Mutating a nanobody against a nucleoside diphosphate kinase regulator

The target is the nucleoside diphosphate kinase regulator from Inquilinus: MSRSSLPKRPEIHVTAGDFDRLAALADAAADAFPAIADFLADELERAQIIDAAAAKGVVQMHSTVSYRDAETGDEHTVTLVYPEEADIEAGRLSVLTPVGVALIGLRRGQTITWVTPSGKPRNLTVTKIERAQAAA

The starting nanobody, numbered sequentially along its chain: QVQLVESGGGLVQPGGSLRLSCAASGFTFSNYVMNWYRQVPGQGLEWVTSITTDGDTKYADSVKGRFTVSRDNPKSTVSLQMNSLKPEDTGVYYCMAEEDGPYGRKHWGQGTQVTVSS

The two are predicted to dock like this:
Amino acid sequence: MSRSSLPKRPEIHVTAGDFDRLAALADAAADAFPAIADFLADELERAQIIDAAAAKGVVQMHSTVSYRDAETGDEHTVTLVYPEEADIEAGRLSVLTPVGVALIGLRRGQTITWVTPSGKPRNLTVTKIERAQAAA
Amino acid sequence: QVQLVESGGGLVQPGGSLRLSCAASGFTFSNYVMNWYRQVPGQGLEWVTSITTDGDTKYADSVKGRFTVSRDNPKSTVSLQMNSLKPEDTGVYYCMAEEDGPYGRKHWGQGTQVTVSS
């Protein structure tokens, strides 16, 4: 895969099930949250669809992700969830957030630029990806 | 305790003007992007305008040229000047504070009614 004329951005990979649900979420959020909905839609347009077996090592919905803020060096750990499941005090970060959209489909070691609500660019690097363990 | 309290709503005739205000407390106001939303009868929640921490503004196409958002950080207030009002602008207007950071923290006011009717 190659990027020839676009700004430098990492490739992202999304399972079909998450892609469909995220696309529906972007459509549903477009009126109330146009900026973040547009960002999500843009990310989905450049995503490659993968099957679940190929999703190992890729940030998916419900992954627990550690990332480093490039400016401060601070490391953060969040679990990426759909908006109705969000609870930042419990570490569950809604995908409809600046960092939430930026994390989807990245692999460990990848760096991406995300933008604060004010339009200020920031960089993050994924340092660890864990899947939530299913309850037996 | 976080609070956002909207005021300035009311009944106005088409072509008229209103100025909404939102008073904020319980958080560091200058670190928040301030937003106005509205709930129009029969429609979902609609974004109207934003003013960033640096004072940059954005507007929905439906209000561009008629509405002006401003903020006063020392007073922890955001205001919405609404000119050339139309019946389509009728709705409940909400102030929403969005933290200018990674986690997307949002605080909502309770709303103020704007009715544009001849």
């Amino acid at each position: 895969m190659s990027r020839s004329s676009l700004p430098k951005r990492p490739e992202i990979h999304v399972t079909a099930g998450d892609f469909d649900r995220l696309a529906a979420l972007a459509d549903a959020a477009a009126d109330a949250f146009p900026a973040i909905a547009d960002f999500l839609a843009d990310e989905l347009e450049r995503a490659q669809i993968i099957d679940a077996a190929a999703a190992k090592g890729v940030v998916q919905m419900h992954s627990t992700v550690s990332y480093r803020d490039a400016e401060t060096g601070d490391e953060h750990t969040v679990t990426l969830v759909y908006p109705e499941e969000a609870d930042i005090e419990a570490g569950r970060l809604s995908v409809l957030t600046p960092v939430g959209v930026a994390l989807i489909g990245l692999r460990r070691g990848q760096t991406i630029t995300w933008v604060t609500p004010s339009g200020k660019p920031r960089n993050l690097t994924v340092t660890k990806i864990e899947r939530a363990q299913a309850a037996a | 305790q976080v609070q956002l309290v909207e005021s300035g709503g009311g009944l106005v005739q088409p072509g008229g003007s209103l100025r909404l205000s939102c008073a904020a407390s319980g958080f560091t106001f200058s670190n928040y992007v301030m937003n106005w939303y509205r709930q129009v009868p029969g429609q979902g929640l609609e974004w109207v305008t934003s003013i960033t921490t640096d004072g940059d503004t954005k507007y929905a196409d439906s209000v561009k040229g008629r509405f002006t958002v401003s903020r006063d950080n020392p007073k922890s207030t955001v205001s919405l000047q609404m000119n050339s009002l139309k019946p389509e602008d009728t709705g409940v207007y909400y102030c929403m504070a969005e933290e200018d950071g990674p986690y997307g923290r949002k605080h909502w006011g309770q709303g103020t009614q704007v009715t544009v009717s001849s």

All structures and binding outcomes here are computed predictions, and none comes from an assay.

The first design puts valine in place of the binder's Glu98, in CDR3, and is predicted to bind more tightly than the start. Both side chains rest against target Pro117, whose nonpolar ring probably suits valine better than a carboxylate. Although binder Tyr103 loses its hydrogen bond to target His76, this design becomes the incumbent, the best so far and the base for further mutation.

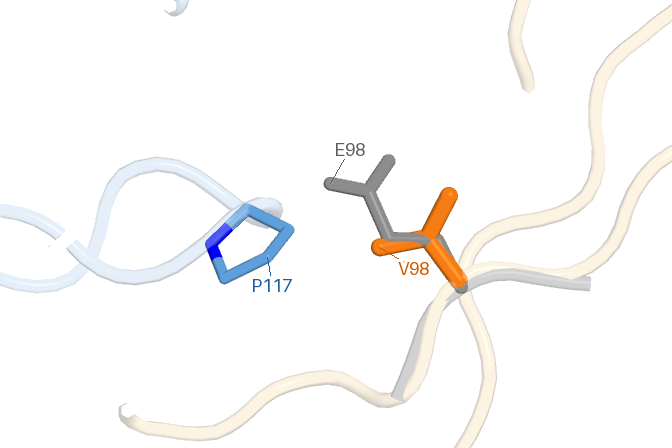
Valine (orange) in place of Glu98 (gray), with target Pro117 in blue. Only one of the repeated predictions is pictured each time, with dashes for its possible hydrogen bonds; the text follows the consensus of the predictions, so the two can differ.

Serine in place of Tyr103, in CDR3, is predicted to be strongly destabilizing for binding. The incumbent's tyrosine hydrogen-bonds to target Tyr67 and lies against Ile88 and Leu93, which serine only grazes. Losing that nonpolar contact seems to outweigh a new salt bridge from binder Arg105 to target Glu89.

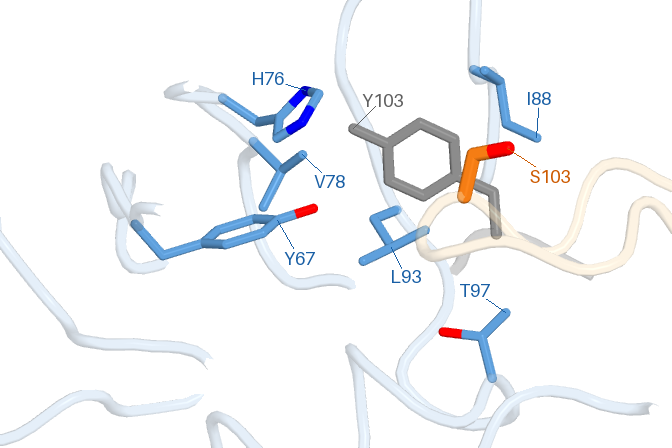
Serine in place of Tyr103, with target Tyr67, Ile88 and Leu93.

With the incumbent as the baseline, asparagine in place of CDR3's Gly101 sharply lowers predicted affinity. Glycine only brushes target Pro98, Trp114 and Pro117, and the mutant cannot be placed reliably, so contacts don't explain the drop. The loop may depend on glycine's backbone freedom.

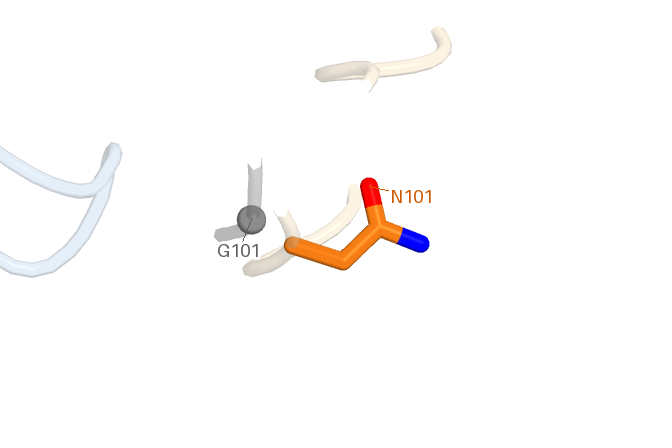
Asparagine in place of Gly101, with no target residue near enough to draw.

The binder next takes isoleucine in place of Thr52 in CDR2 and methionine in place of Lys106 in CDR3, and its predicted affinity rises. Position 52 still meets target Ser118, and 106 still meets Phe33. Binder Thr53 loses its hydrogen bonds to target Ser118, and binder Asp54 its salt bridge to target Lys120. Methionine plausibly suits an aromatic neighbor, but neither mutation can be credited alone. Both carry forward.

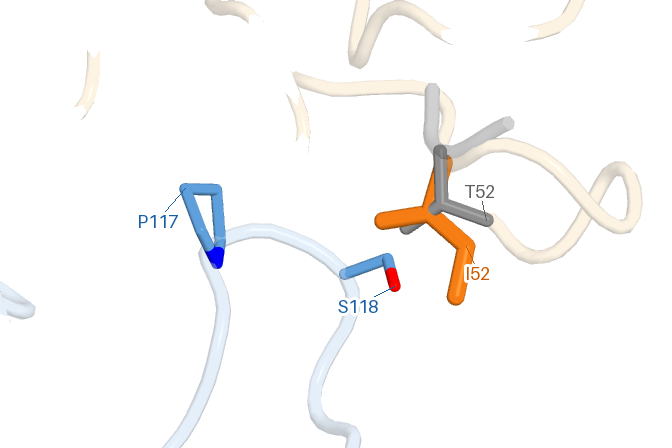
Isoleucine in place of Thr52, with target Pro117 and Ser118.

When tryptophan is introduced in place of CDR3's Asp100, the modelled complex is far weaker. Aspartate hydrogen-bonds to target Thr116 and to the side chain and backbone of Ser118, and pairs with Lys120. A bulky, uncharged indole is unlikely to reproduce that network, though the mutant's binding geometry is uncertain.

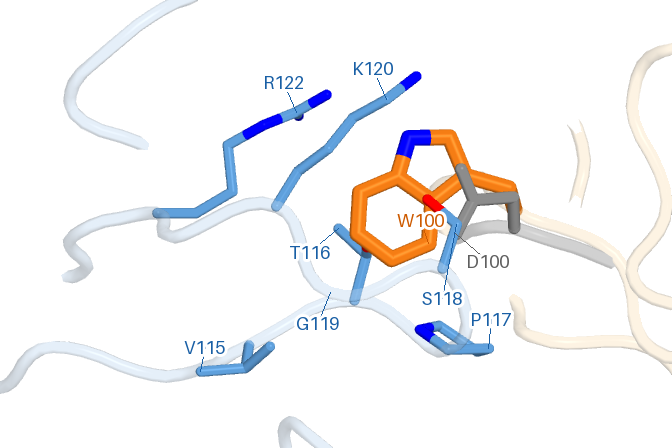
Tryptophan in place of Asp100, overlaid on the incumbent's pose, with target Thr116, Ser118 and Lys120.

Lysine in place of Tyr103 is expected to bind more loosely than the incumbent. The tyrosine now nestles against target Val78, Ile88 and Leu93, a nonpolar patch that lysine only skims and that probably disfavors its charge. Binder Pro102 also loses its backbone hydrogen bond and packing with target Val99.

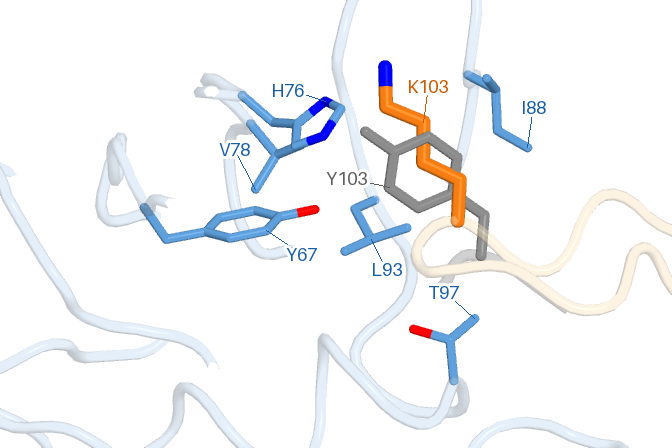
Lysine in place of Tyr103, with target Val78, Ile88 and Leu93.

For histidine in place of Tyr103, the computed verdict is destabilizing. Histidine keeps contact with target Ile88 and Leu93 and hydrogen-bonds to Tyr67, but no longer sits against Val78. The added bond apparently cannot make up for a smaller, more polar ring.

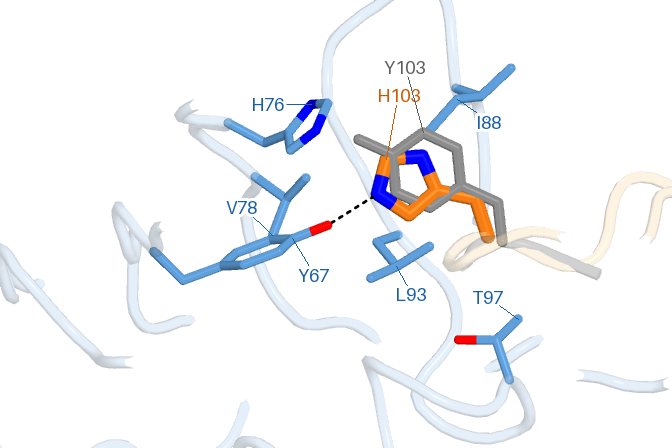
Histidine in place of Tyr103, with target Tyr67, Val78, Ile88 and Leu93.

Relative to the incumbent, tyrosine in place of CDR1's Val33 greatly lowers predicted affinity. Valine fits against target Pro117 and Ser118, while tyrosine keeps only Pro117. Binder Val98 loses Pro117, and binder Asp100 gains contact with it but gives up its salt bridge to target Lys120. The large ring may be displacing its neighbors, and a new contact between binder Trp47 and target Ala32 doesn't compensate.

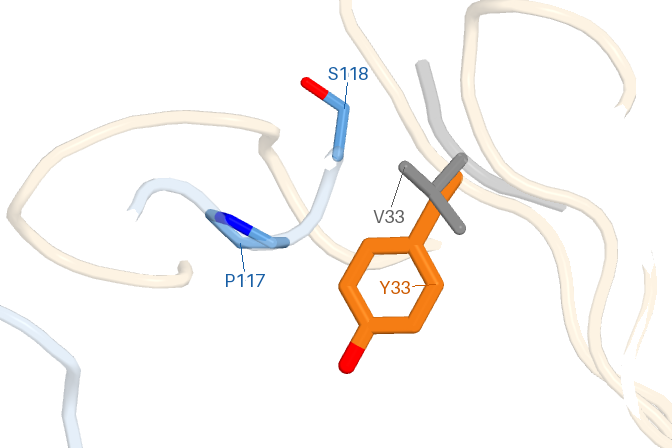
Tyrosine in place of Val33, with target Pro117 and Ser118.

The binder is then modified with methionine in place of Tyr103, and its predicted affinity falls. Methionine leans on target His76 instead of Val78, Ile88 and Leu93. Binder Arg105 picks up Ile88, but binder Pro102 lets go of target Val99. Hydrophobicity alone seems insufficient without tyrosine's shape.

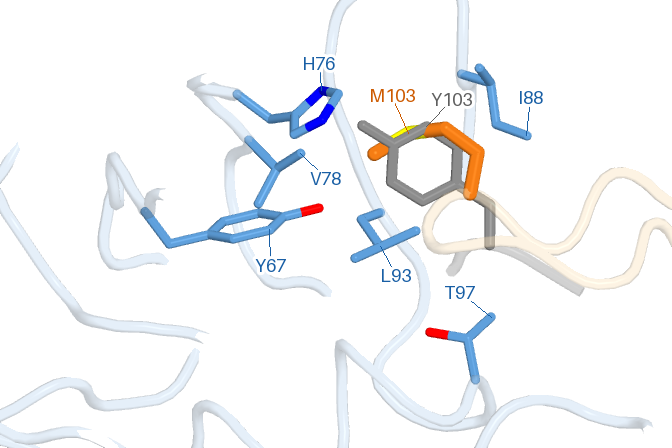
Methionine in place of Tyr103, with target His76, Val78, Ile88 and Leu93.

With tyrosine in place of Gly101 and isoleucine in place of Tyr103, the modelled complex is weaker. The new tyrosine reaches target Asp69 and Arg122 and hydrogen-bonds to Thr72. Isoleucine, however, retains only Ile88 of the target's nonpolar patch, and binder Pro102 loses its hold on target Val99 and Trp114. Either mutation, or both, could be responsible.

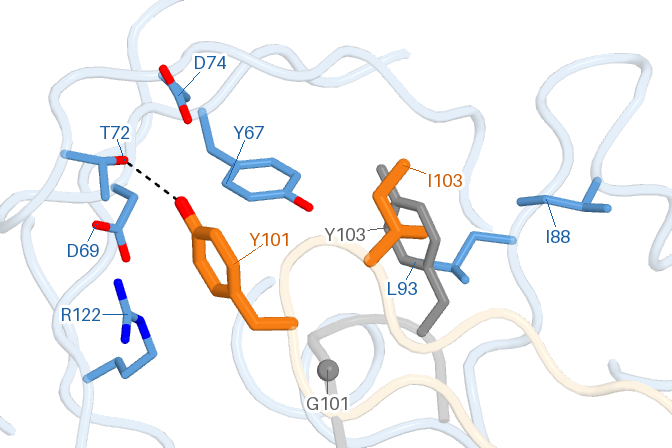
Tyrosine in place of Gly101 and isoleucine in place of Tyr103, with target Asp69, Thr72, Ile88 and Arg122.

Alanine in place of CDR3's Arg105 is predicted to be on par with the incumbent. Arginine makes only glancing contact with target Ile88 here and alanine makes nothing lasting, so there is probably little to lose. Arginine stays.

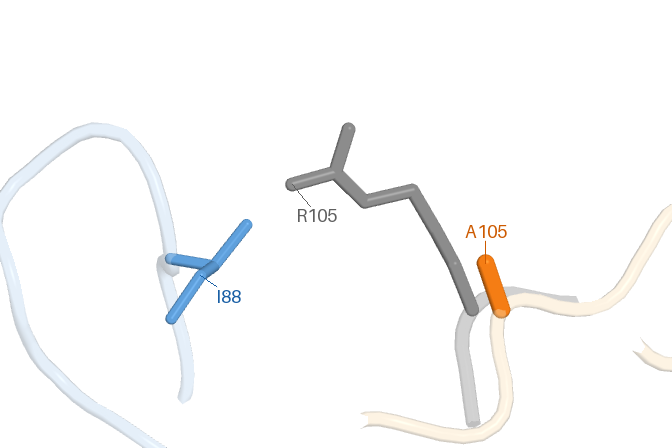
Alanine in place of Arg105, with target Ile88.

Tyrosine in place of Asp100 is computed to be severely destabilizing for binding. No dependable binding arrangement emerges. As with tryptophan, the likely cause is that a large neutral ring cannot stand in for a compact carboxylate among target Thr116, Ser118 and Lys120.

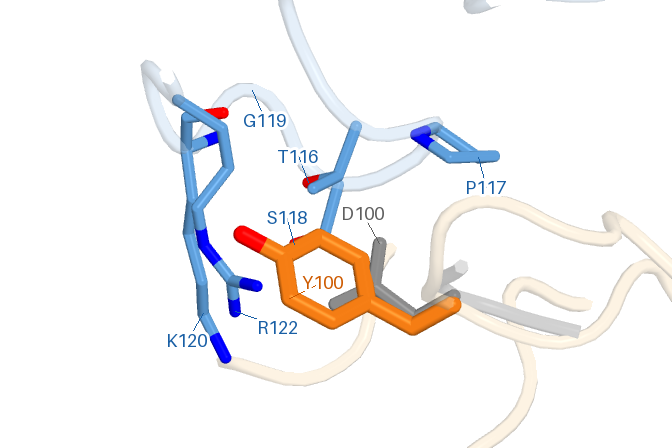
Tyrosine in place of Asp100, overlaid on the incumbent's pose, with target Thr116, Ser118 and Lys120.

Against the incumbent, arginine in place of CDR3's Pro102 steeply lowers predicted affinity. Proline tucks against target Val99 and Trp114 and shares a backbone hydrogen bond with Val99. The mutant's placement is unresolved, but a long, charged side chain plausibly fits this nonpolar spot poorly.

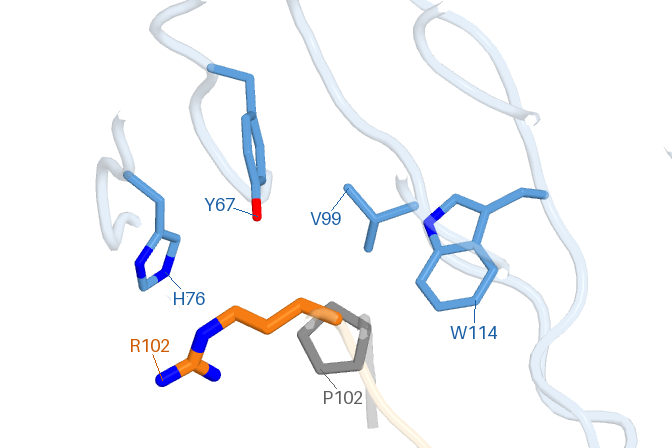
Arginine in place of Pro102, with target Val99 and Trp114.

The next design has isoleucine in place of Pro102, and its predicted affinity falls a long way. Isoleucine keeps target Trp114 but trades Val99 for His76. Binder Asp100 loses its salt bridge to target Lys120, and binder Tyr103 slips off target Leu93. Since a nonpolar replacement also fares badly, proline's ring probably helps shape the loop.

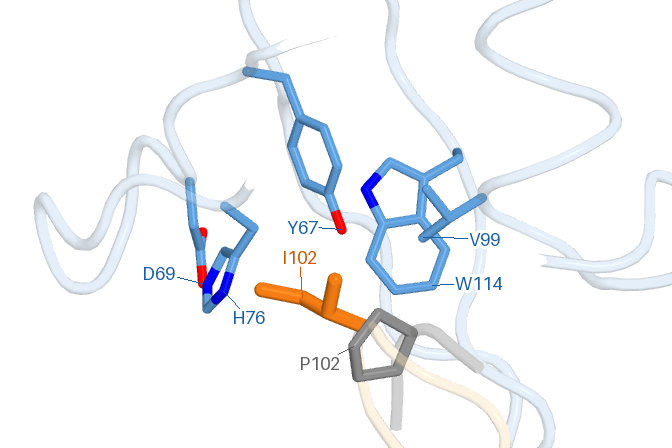
Isoleucine in place of Pro102, with target His76, Val99 and Trp114.

When glutamate is introduced in place of CDR2's Thr53, predicted binding is about the same. Threonine by now only grazes target Ser118 and Lys120, and glutamate finds no stable partner despite the nearby positive charge. The position looks peripheral, and threonine stays.

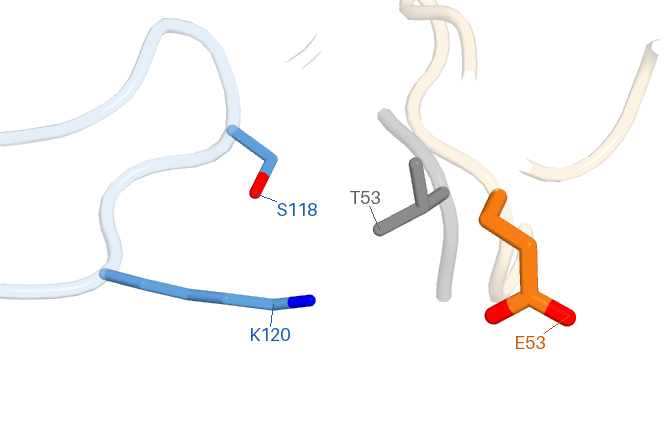
Glutamate in place of Thr53, with target Ser118 and Lys120.

Tyrosine in place of CDR3's Gly104 is predicted to bind more tightly than the incumbent. Glycine hardly reaches target Pro98 and Pro117, whereas tyrosine settles against both, plus Ile36 and Thr97, apparently filling unused space. Binder Tyr103 regains its hydrogen bond to target His76, and binder Arg105 meets target Ile88 and forms a salt bridge with Glu89. These gains seem to outweigh the loss of binder Tyr37's contact with target Phe33, the salt bridge from binder Asp100 to Lys120, and the backbone bond from binder Pro102 to Val99. The mutation is kept.

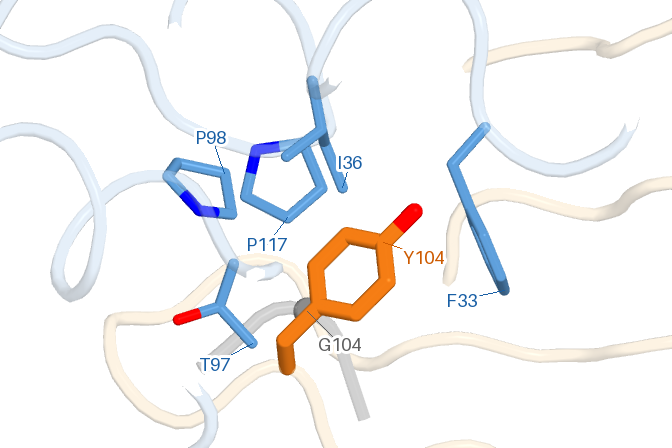
Tyrosine in place of Gly104, with target Ile36, Thr97, Pro98 and Pro117.

The best design overall carries Ile52, Val98, Tyr104 and Met106, has a confidently modelled interface, and is predicted to bind far better than the start: QVQLVESGGGLVQPGGSLRLSCAASGFTFSNYVMNWYRQVPGQGLEWVTSIITDGDTKYADSVKGRFTVSRDNPKSTVSLQMNSLKPEDTGVYYCMAVEDGPYYRMHWGQGTQVTVSS

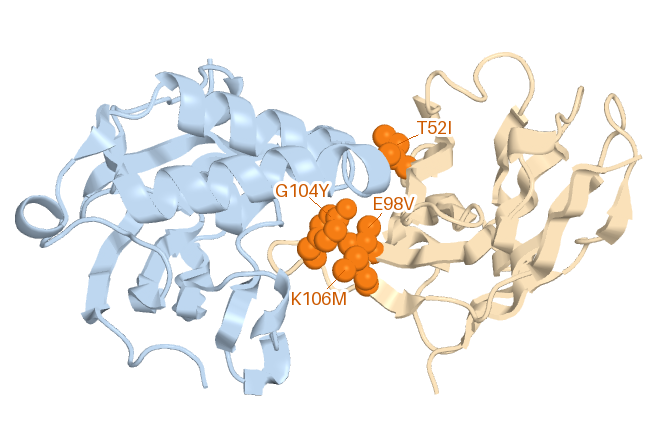
The final complex, with the target pale blue, the binder pale orange and the side chains that differ from the start as orange spheres.

The predictions favor a binder whose CDR3 carries most of the interface. They favor a compact aspartate at 100 for target Thr116 and Ser118, proline at 102 against Trp114, and tyrosine at 103 beside His76 and Ile88. Glycine is the safest choice at 101, whereas 104 rewards a tyrosine that reaches target Ile36, Pro98 and Pro117.

Around that core, they favor small nonpolar valines at binder positions 33 and 98 against target Pro117, and isoleucine at 52 with methionine at 106, tested only as a pair. Framework Tyr37 and Trp47 hold the target around Ala32, though neither is varied. Binder positions 53 and 105 each tolerate the substitution tried, but Arg105 is tested before it gains its final salt bridge. The changes to avoid, by these predictions, are large aromatic rings at 33 or 100 and replacing Pro102 or Tyr103, even with another nonpolar residue.